The binder covered a largely nonpolar patch formed by two helices of the target, a homing endonuclease LAGLIDADG domain-containing protein from a Candidatus Acetothermia bacterium. The sequence given here may be only one domain of that protein. All structures and effects on binding described below were computed, and none was measured.

Target sequence: MNGRFSRPGAAAPPDATVIWVETQDEALHFIDGVLMATDGLANVRRKYRVEKGRKLYKLYVSPQGVEDVLALLSRAARYVPIGEIRVEG

Starting minibinder, 89 residues: DRRIRRFVRSYLRKKGFRLNSVRRARVRSGKGSVPILIFRASDKKGRKAWAVVVQFPDGRRYFFESDIKNDKVAEKLMRNFALFFLELR

This is the structural model for those sequences.
């Protein structure tokens, strides 16, 4: 999918790894753009969880791409605000 | 340039945005430089959209768009998108 963002509420891929990223809306646009440009390593969701005033956004990542996505997020942090990153499962 | 401009104009139009301007620029780092095209657009409600195409000499192209309202932030993100891929090489 080479669109702007995935549709809200789309079902999770059955075997995806979930990564939560603490960031802001503007930074999420950048992250989505980078991920889409790199063969769609992850599916970015506009769905977020709020923890003590912090927004954590959900990424669905192929199991094989988790390390690549984490490295990409680390690099992206040089350009946009990225806080906590949590890998589920 | 003409085919890229047509592609981006069509893409933005499908999202409800009319293209207002296209500007050529170049992003530089210690690893070299890359030409970019920066696009500005607006919708019927006056909401803004920005896009960038990064054009590497080897033929690779990266596209990013965002609807960030602040022009200074938006331009910074467009240039940072190019810088991200330039420094990744």
């Amino acid at each position: 999918m080479n669109g702007r963002f995935s549709r809200p509420g789309a079902a999770a891929p059955p075997d995806a790894t979930v990564i939560w990223v603490e960031t802001q809306d503007e930074a999420l646009h950048f992250i989505d753009g980078v991920l889409m440009a790199t063969d769609g390593l992850a599916n970015v969701r506009r769905k977020y969880r709020v923890e003590k005033g912090r927004k954590l956004y959900k990424l669905y990542v192929s199991p094989q791409g988790v390390e690549d996505v984490l490295a990409l997020l680390s690099r992206a942090a040089r350009y946009v605000p990225i806080g906590e990153i949590r890998v589920e499962g | 340039d003409r085919r890229i401009r047509r592609f981006v104009r069509s893409y933005l139009r499908k999202k409800g945005f009319r293209l207002n301007s296209v500007r050529r620029a170049r992003v530089r780092s210690g690893k070299g430089s890359v030409p970019i095209l920066i696009f500005r657009a607006s919708d019927k409600k006056g909401r803004k959209a920005w896009a960038v195409v990064v054009q590497f000499p080897d033929g690779r192209r990266y596209f990013f768009e965002s609807d960030i309202k602040n022009d200074k932030v938006a331009e910074k993100l467009m240039r940072n998108f190019a810088l991200f891929f330039l420094e990744l090489r």

In the starting model, the binder met the target with its fourth strand and second helix. Along the strand, Tyr62, Phe64 and Ser66 faced the target helix that carries His29, Phe30, Gly33, Val34 and Ala37. From the binder's helix, Leu77, Phe81 and Phe85 leaned on the same target helix, while Asn80, Leu83, Glu87 and Leu88 met the other one around Arg75 and Tyr79. Binder Phe84 reached both. Each variant was made from the current lead, the best design up to that point, which at first was the starting design. Swaps always refer to binder residues.

L77S, in the second helix, was predicted to be harmful. Leu77 had rested against the target's Glu26 and Phe30, and with serine there the binder could not be placed reliably. A small polar side chain probably left the ring of Phe30 without the nonpolar cover that leucine had supplied.

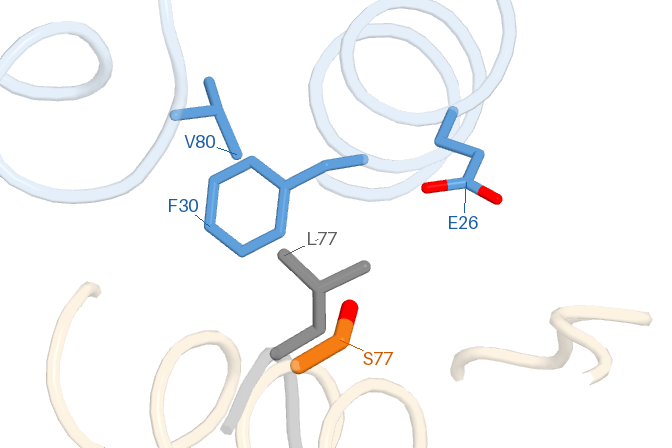
L77S beside target Glu26, Phe30 and Val80, with the old side chain in gray, the new one in orange and target residues in blue. Each close-up shows one of several predicted models, with close polar atoms joined by dashes; the text follows the consensus of the predictions, so the two can differ.

With F64N+F81V, predicted affinity was much lower. Binder Phe64 had lain over target His29, Phe30 and Gly33, and binder Phe81 over target Gly33 and Val34. The variant gave no dependable model of the complex. Glycine has no side chain and leaves room on a helix that a partner's ring can fill, so removing both rings may have opened a gap. The share of each swap was unknown.

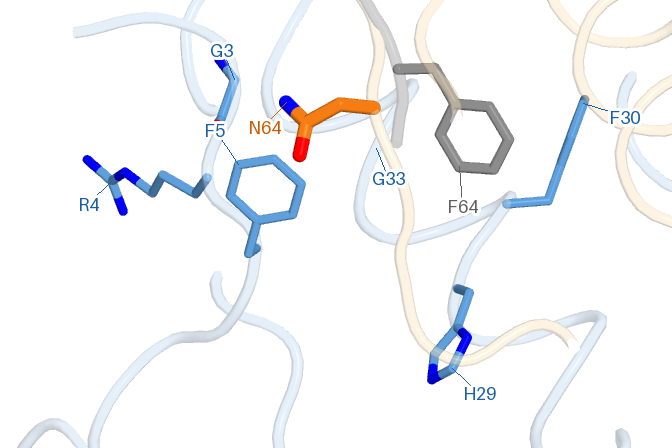
F64N with target His29, Phe30 and Gly33, and the stretch from Gly3 to Phe5.

The pair N80W+F84L was predicted to be very harmful. Binder Asn80 had touched target Tyr79 and hydrogen-bonded to its backbone, while binder Phe84 had sat among the target's Phe30, Val34, Leu72, Arg75, Ala76 and Tyr79. How the variant would sit was uncertain. Tryptophan may have been too bulky, leucine too small to span the two target helices, or both.

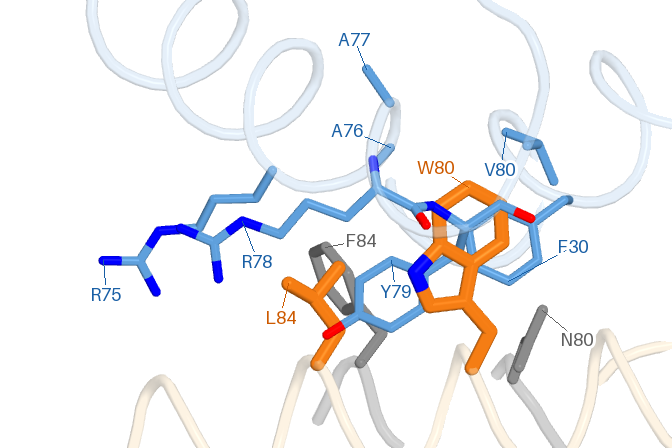
N80W+F84L laid onto the earlier design's pose, near target Phe30 and Arg75 through Val80.

E65D, on the fourth strand, left predicted affinity about the same. Neither glutamate nor aspartate made a lasting contact with the target, and the swap kept the negative charge, so the interface had little to register. The starting design remained the current lead.

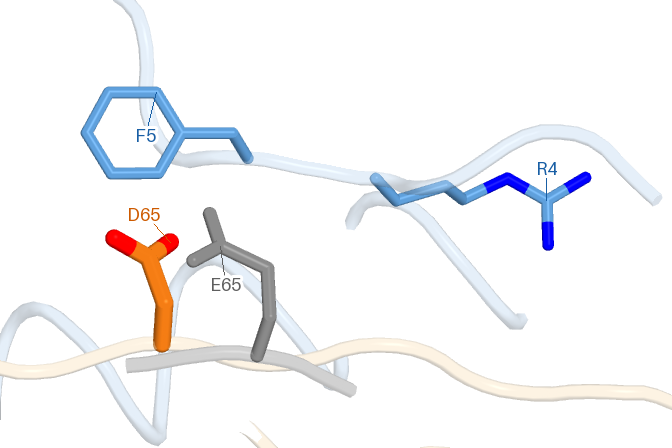
E65D near the target's Arg4 and Phe5.

F84L+E87V lowered predicted affinity sharply. It removed both the ring lodged between the target helices and the hydrogen bond from binder Glu87 to target Tyr79, which a valine side chain cannot make. No trustworthy bound arrangement emerged. F84L had now appeared in two poor variants, which cast suspicion on it, although it had a companion each time.

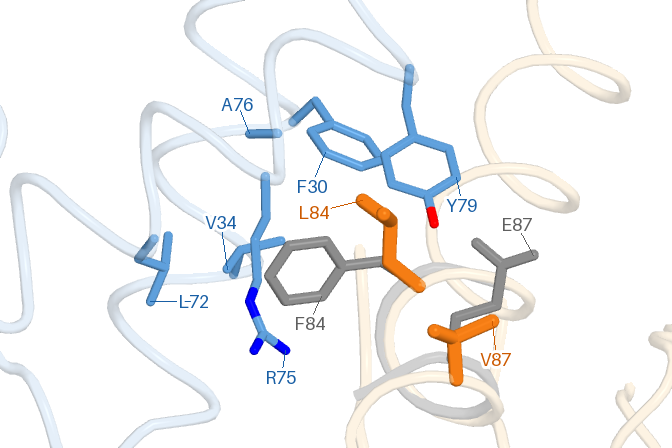
F84L+E87V laid onto the earlier design's pose, among target Phe30, Val34, Leu72, Arg75, Ala76 and Tyr79.

On its own, F81H was predicted to do great harm. Phe81 had covered the target's Gly33 and Val34, and the histidine variant could not be positioned with any certainty. Histidine keeps a flat ring, but it is smaller and its nitrogens need hydrogen-bond partners, which this nonpolar spot probably could not offer.

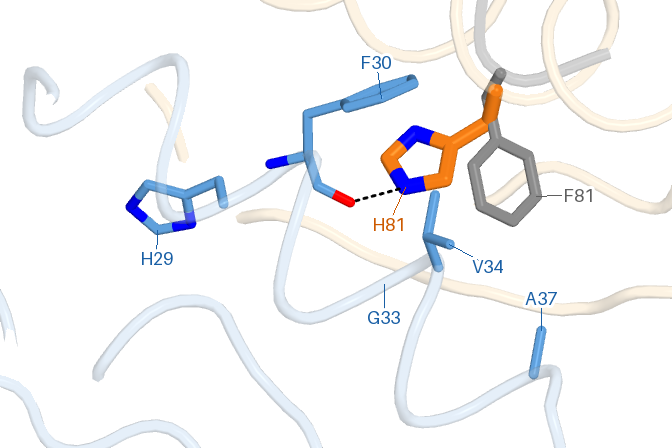
F81H facing target His29, Phe30, Gly33, Val34 and Ala37.

S66A, on the fourth strand, gave higher predicted affinity. Serine had hydrogen-bonded to target His29, whereas alanine set its methyl group against that residue. Elsewhere, binder Glu87 came to lie against target Tyr79. A hydrogen bond near the edge of an interface competes with water, so a small nonpolar contact may have been worth more here. This variant became the current lead.

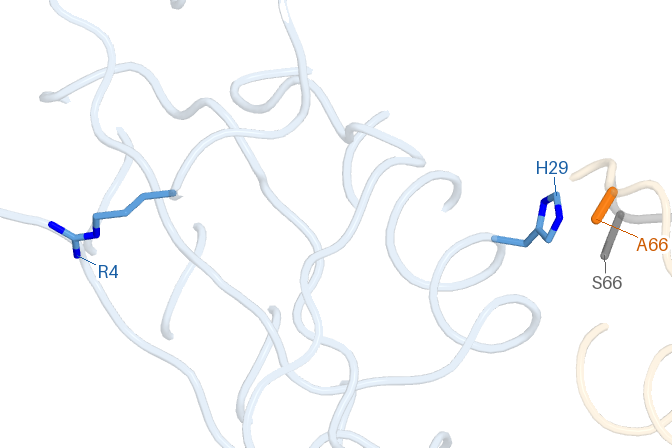
S66A next to target His29 and Arg4.

Added to that design, F64M was predicted to be helpful. Methionine lay against target His29 and Phe30, as phenylalanine had in the current lead. The backbone of binder Glu65 gained a hydrogen bond to His29, while binder Leu77 lost its contact with target Glu26. A flexible but still nonpolar side chain may have let the strand settle better against the target helix. The current lead now carried S66A+F64M.

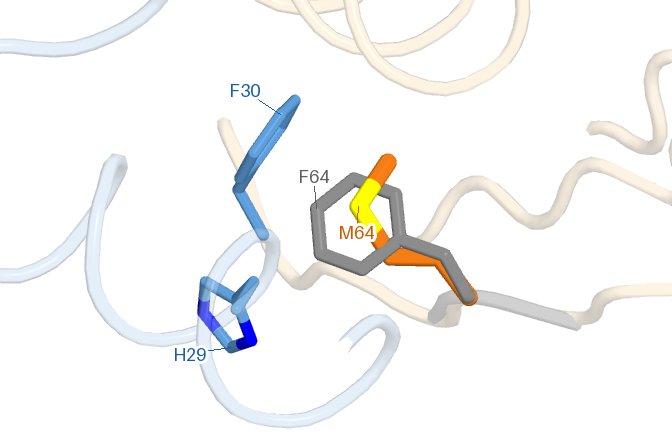
F64M by target His29 and Phe30, with the old binder laid onto the new pose.

Predicted affinity hardly moved with D67H, in the loop after the strand. Aspartate had hydrogen-bonded to target His29. The new histidine bonded to the same residue through its backbone and also rested against it. One way of holding His29 seemed about as good as the other, and the swap was not kept.

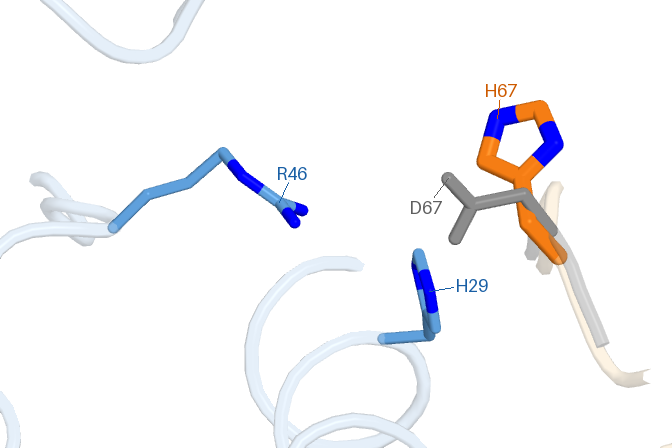
D67H with the target's His29 and Arg46.

F7W, in the binder's first helix, was predicted to be harmless. Phe7 had touched Phe5 in the target's N-terminal tail, and tryptophan found no lasting partner. That contact therefore appeared to contribute little, and the current lead stayed as it was.

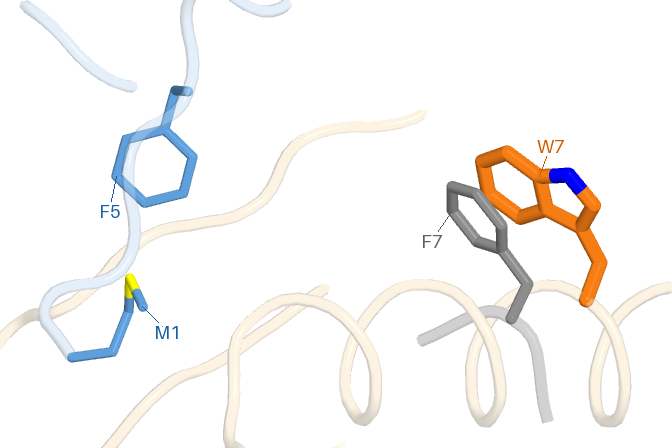
F7W near target Met1 and Phe5.

For Y11W+F81I, predicted affinity fell a long way. Tyr11, in the binder's first helix, had made no persistent contact, whereas binder Phe81 had covered target Phe30, Gly33 and Val34. The variant's placement was unreliable. A branched isoleucine failing to replace a flat ring was the likelier cause, in keeping with F81H, but an effect of Y11W could not be excluded.

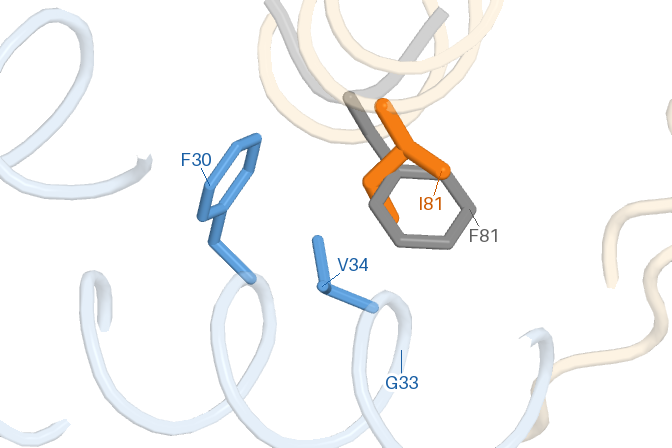
F81I opposite target Phe30, Gly33 and Val34.

F85L, one helical turn beyond position 81, was predicted to be strongly harmful. Phenylalanine had pressed on target Val34 and Ala37, but leucine only grazed Ala37. Binder Glu87 also lost both its hydrogen bond and its close fit with target Tyr79. Nonpolar character was evidently not enough: the position seemed to need the reach of the ring, perhaps also to keep the end of the binder's helix seated.

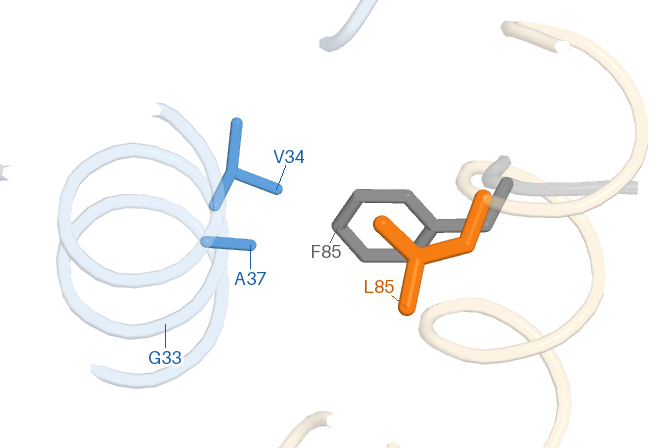
F85L alongside target Gly33, Val34 and Ala37.

Y62D, on the fourth strand, led to lower predicted affinity. Tyrosine had leaned on target Ala37, which aspartate scarcely reached, and the backbone hydrogen bond from binder Glu87 to target Arg75 disappeared. A short, charged side chain was probably a poor neighbor for the methyl group of alanine.

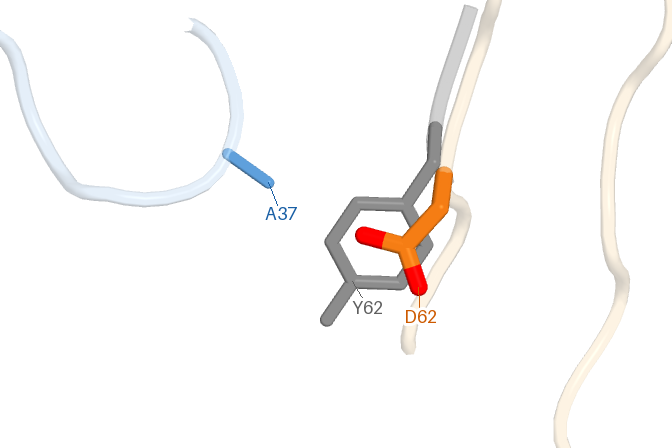
Y62D beside target Ala37.

At the same position, Y62V was predicted to be harmless. Valine kept the contact with target Ala37, and binder Arg60 gained a hydrogen bond to that residue's backbone. Together with Y62D, this suggested that position 62 needed some nonpolar surface against Ala37 but not necessarily a ring. The current lead retained tyrosine.

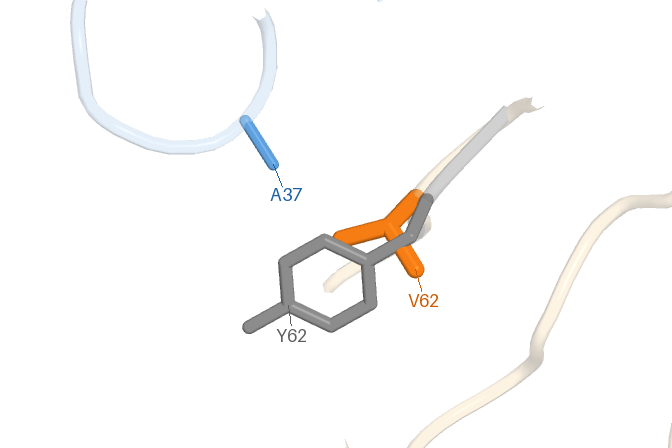
Y62V beside target Ala37.

F84Y made no appreciable difference to predicted affinity. Tyrosine still met the target's Phe30, Val34, Arg75, Ala76 and Tyr79, though no longer Leu72, and binder Leu77 regained its contact with target Glu26. The groove between the helices apparently accepted an added hydroxyl when the ring stayed in place. The swap was not carried forward.

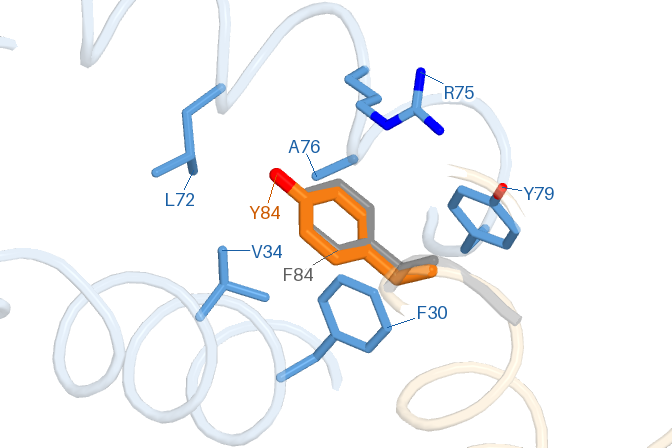
F84Y among target Phe30, Val34, Leu72, Arg75, Ala76 and Tyr79.

The variant K15E+F84L had far lower predicted affinity. Leucine kept part of the old ring's surroundings but fell short of target Leu72 and Arg75. In the binder's first helix, Glu15 touched target Phe5, where lysine had had no steady partner. The second helix gained contacts, from Leu77, Asn80 and Phe81 to target Glu26, Phe30 and Ala37 respectively. Meanwhile the strand loosened: binder Tyr62 left target Ala37, and binder Met64 and Glu65 lost their hold on target His29. The binder may have tilted to make up for the smaller side chain at 84. That would fit all three variants containing F84L, although none tested it alone.

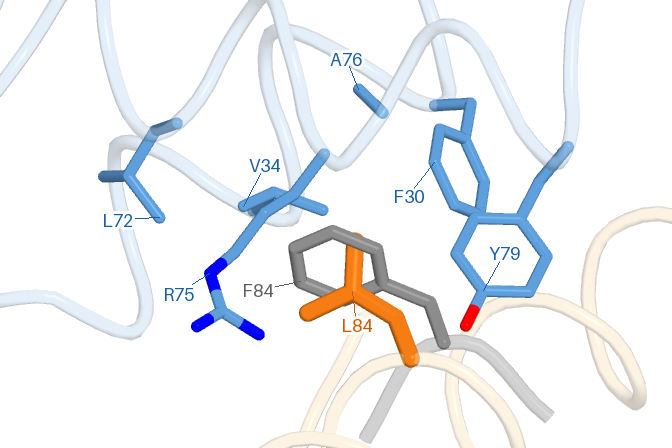
F84L surrounded by target Phe30, Val34, Leu72, Arg75, Ala76 and Tyr79.

F63D+E87D raised predicted affinity. On the strand, Phe63 had touched target Phe5, whereas Asp63 lay against target Met1 and formed a salt bridge with target Arg4. Binder Glu65 also engaged the tail, meeting Gly3 and hydrogen-bonding to the backbone of Arg4. In the helix, Asp87 kept the hydrogen bonds to target Arg75 and Tyr79 but no longer lay against the tyrosine. The new charge pairing was a plausible source of the gain, though neither swap was tried separately. Both joined the current lead.

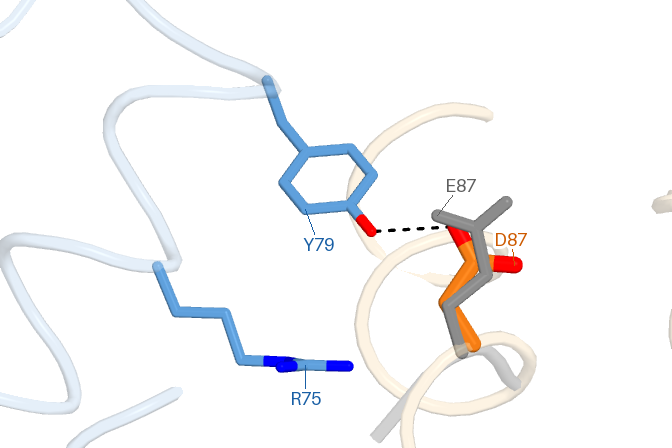
E87D with the target's Arg75 and Tyr79.

A66D was predicted to be severely harmful. Alanine had fitted against target His29, and with aspartate no reliable complex was obtained. Both serine and alanine had been accommodated here, so the larger size or the charge was probably at fault. The swap also put another acid on a stretch of the binder that already held Asp63, Glu65 and Asp67.

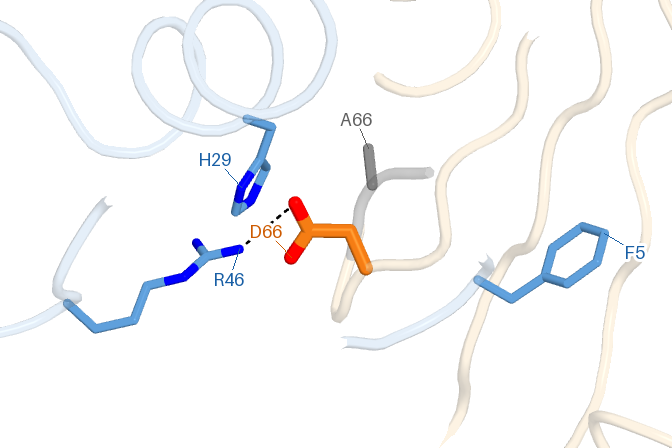
A66D near target Phe5, His29 and Arg46.

With R61N, on the fourth strand, predicted affinity was essentially unchanged. Neither side chain engaged the target consistently, which probably explained why the loss of a positive charge mattered so little. The swap was left out.

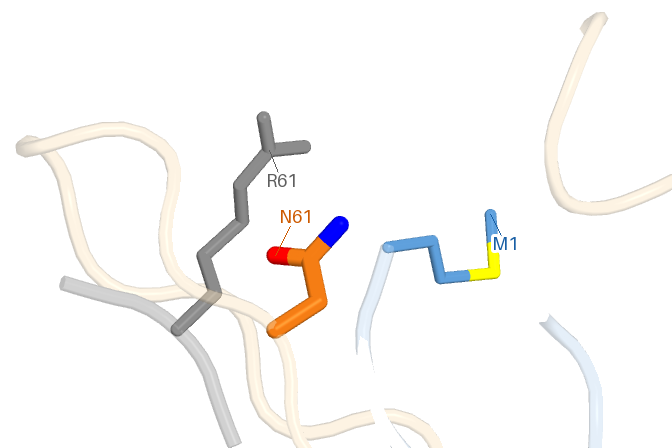
R61N shown with target Met1.

The best design overall carried F63D+F64M+S66A+E87D. Its predicted affinity was much higher than that of the starting design, and its interface was modelled with confidence.

Final sequence: DRRIRRFVRSYLRKKGFRLNSVRRARVRSGKGSVPILIFRASDKKGRKAWAVVVQFPDGRRYDMEADIKNDKVAEKLMRNFALFFLDLR

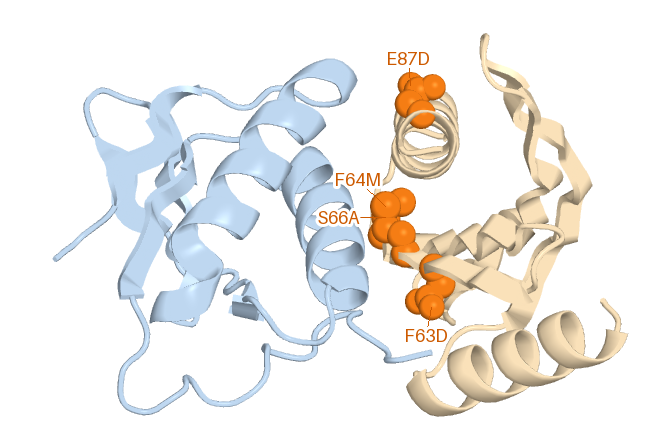
The whole final complex, with the target in pale blue, the binder in pale orange and the side chains that differ from the start as orange spheres.

Above all, the predictions favored a binder helix that set large aromatic side chains on the target's nonpolar patch: Phe81 over target Phe30, Gly33 and Val34, Phe85 over target Val34 and Ala37, and phenylalanine or tyrosine at 84, reaching across to target Arg75 and Tyr79. Around this core they preferred nonpolar support, with leucine at 77 and methionine at 64 against target Phe30, a small alanine at 66 against target His29, and tyrosine or valine at 62 against target Ala37.

Polar groups suited the rim. In the final model, binder Asp63 and Asp67 paired with target Arg4 and Arg46 respectively, binder Glu65 hydrogen-bonded to the target's tail and His29, and binder Asn80 and Asp87 hydrogen-bonded to target Tyr79, although the separate worth of these contacts was not established. The predictions argued against aspartate at 62 or 66, serine at 77, histidine at 81 and leucine at 85. On the evidence of combined swaps only, they also disfavored smaller aliphatic side chains in place of the rings at 81 and 84.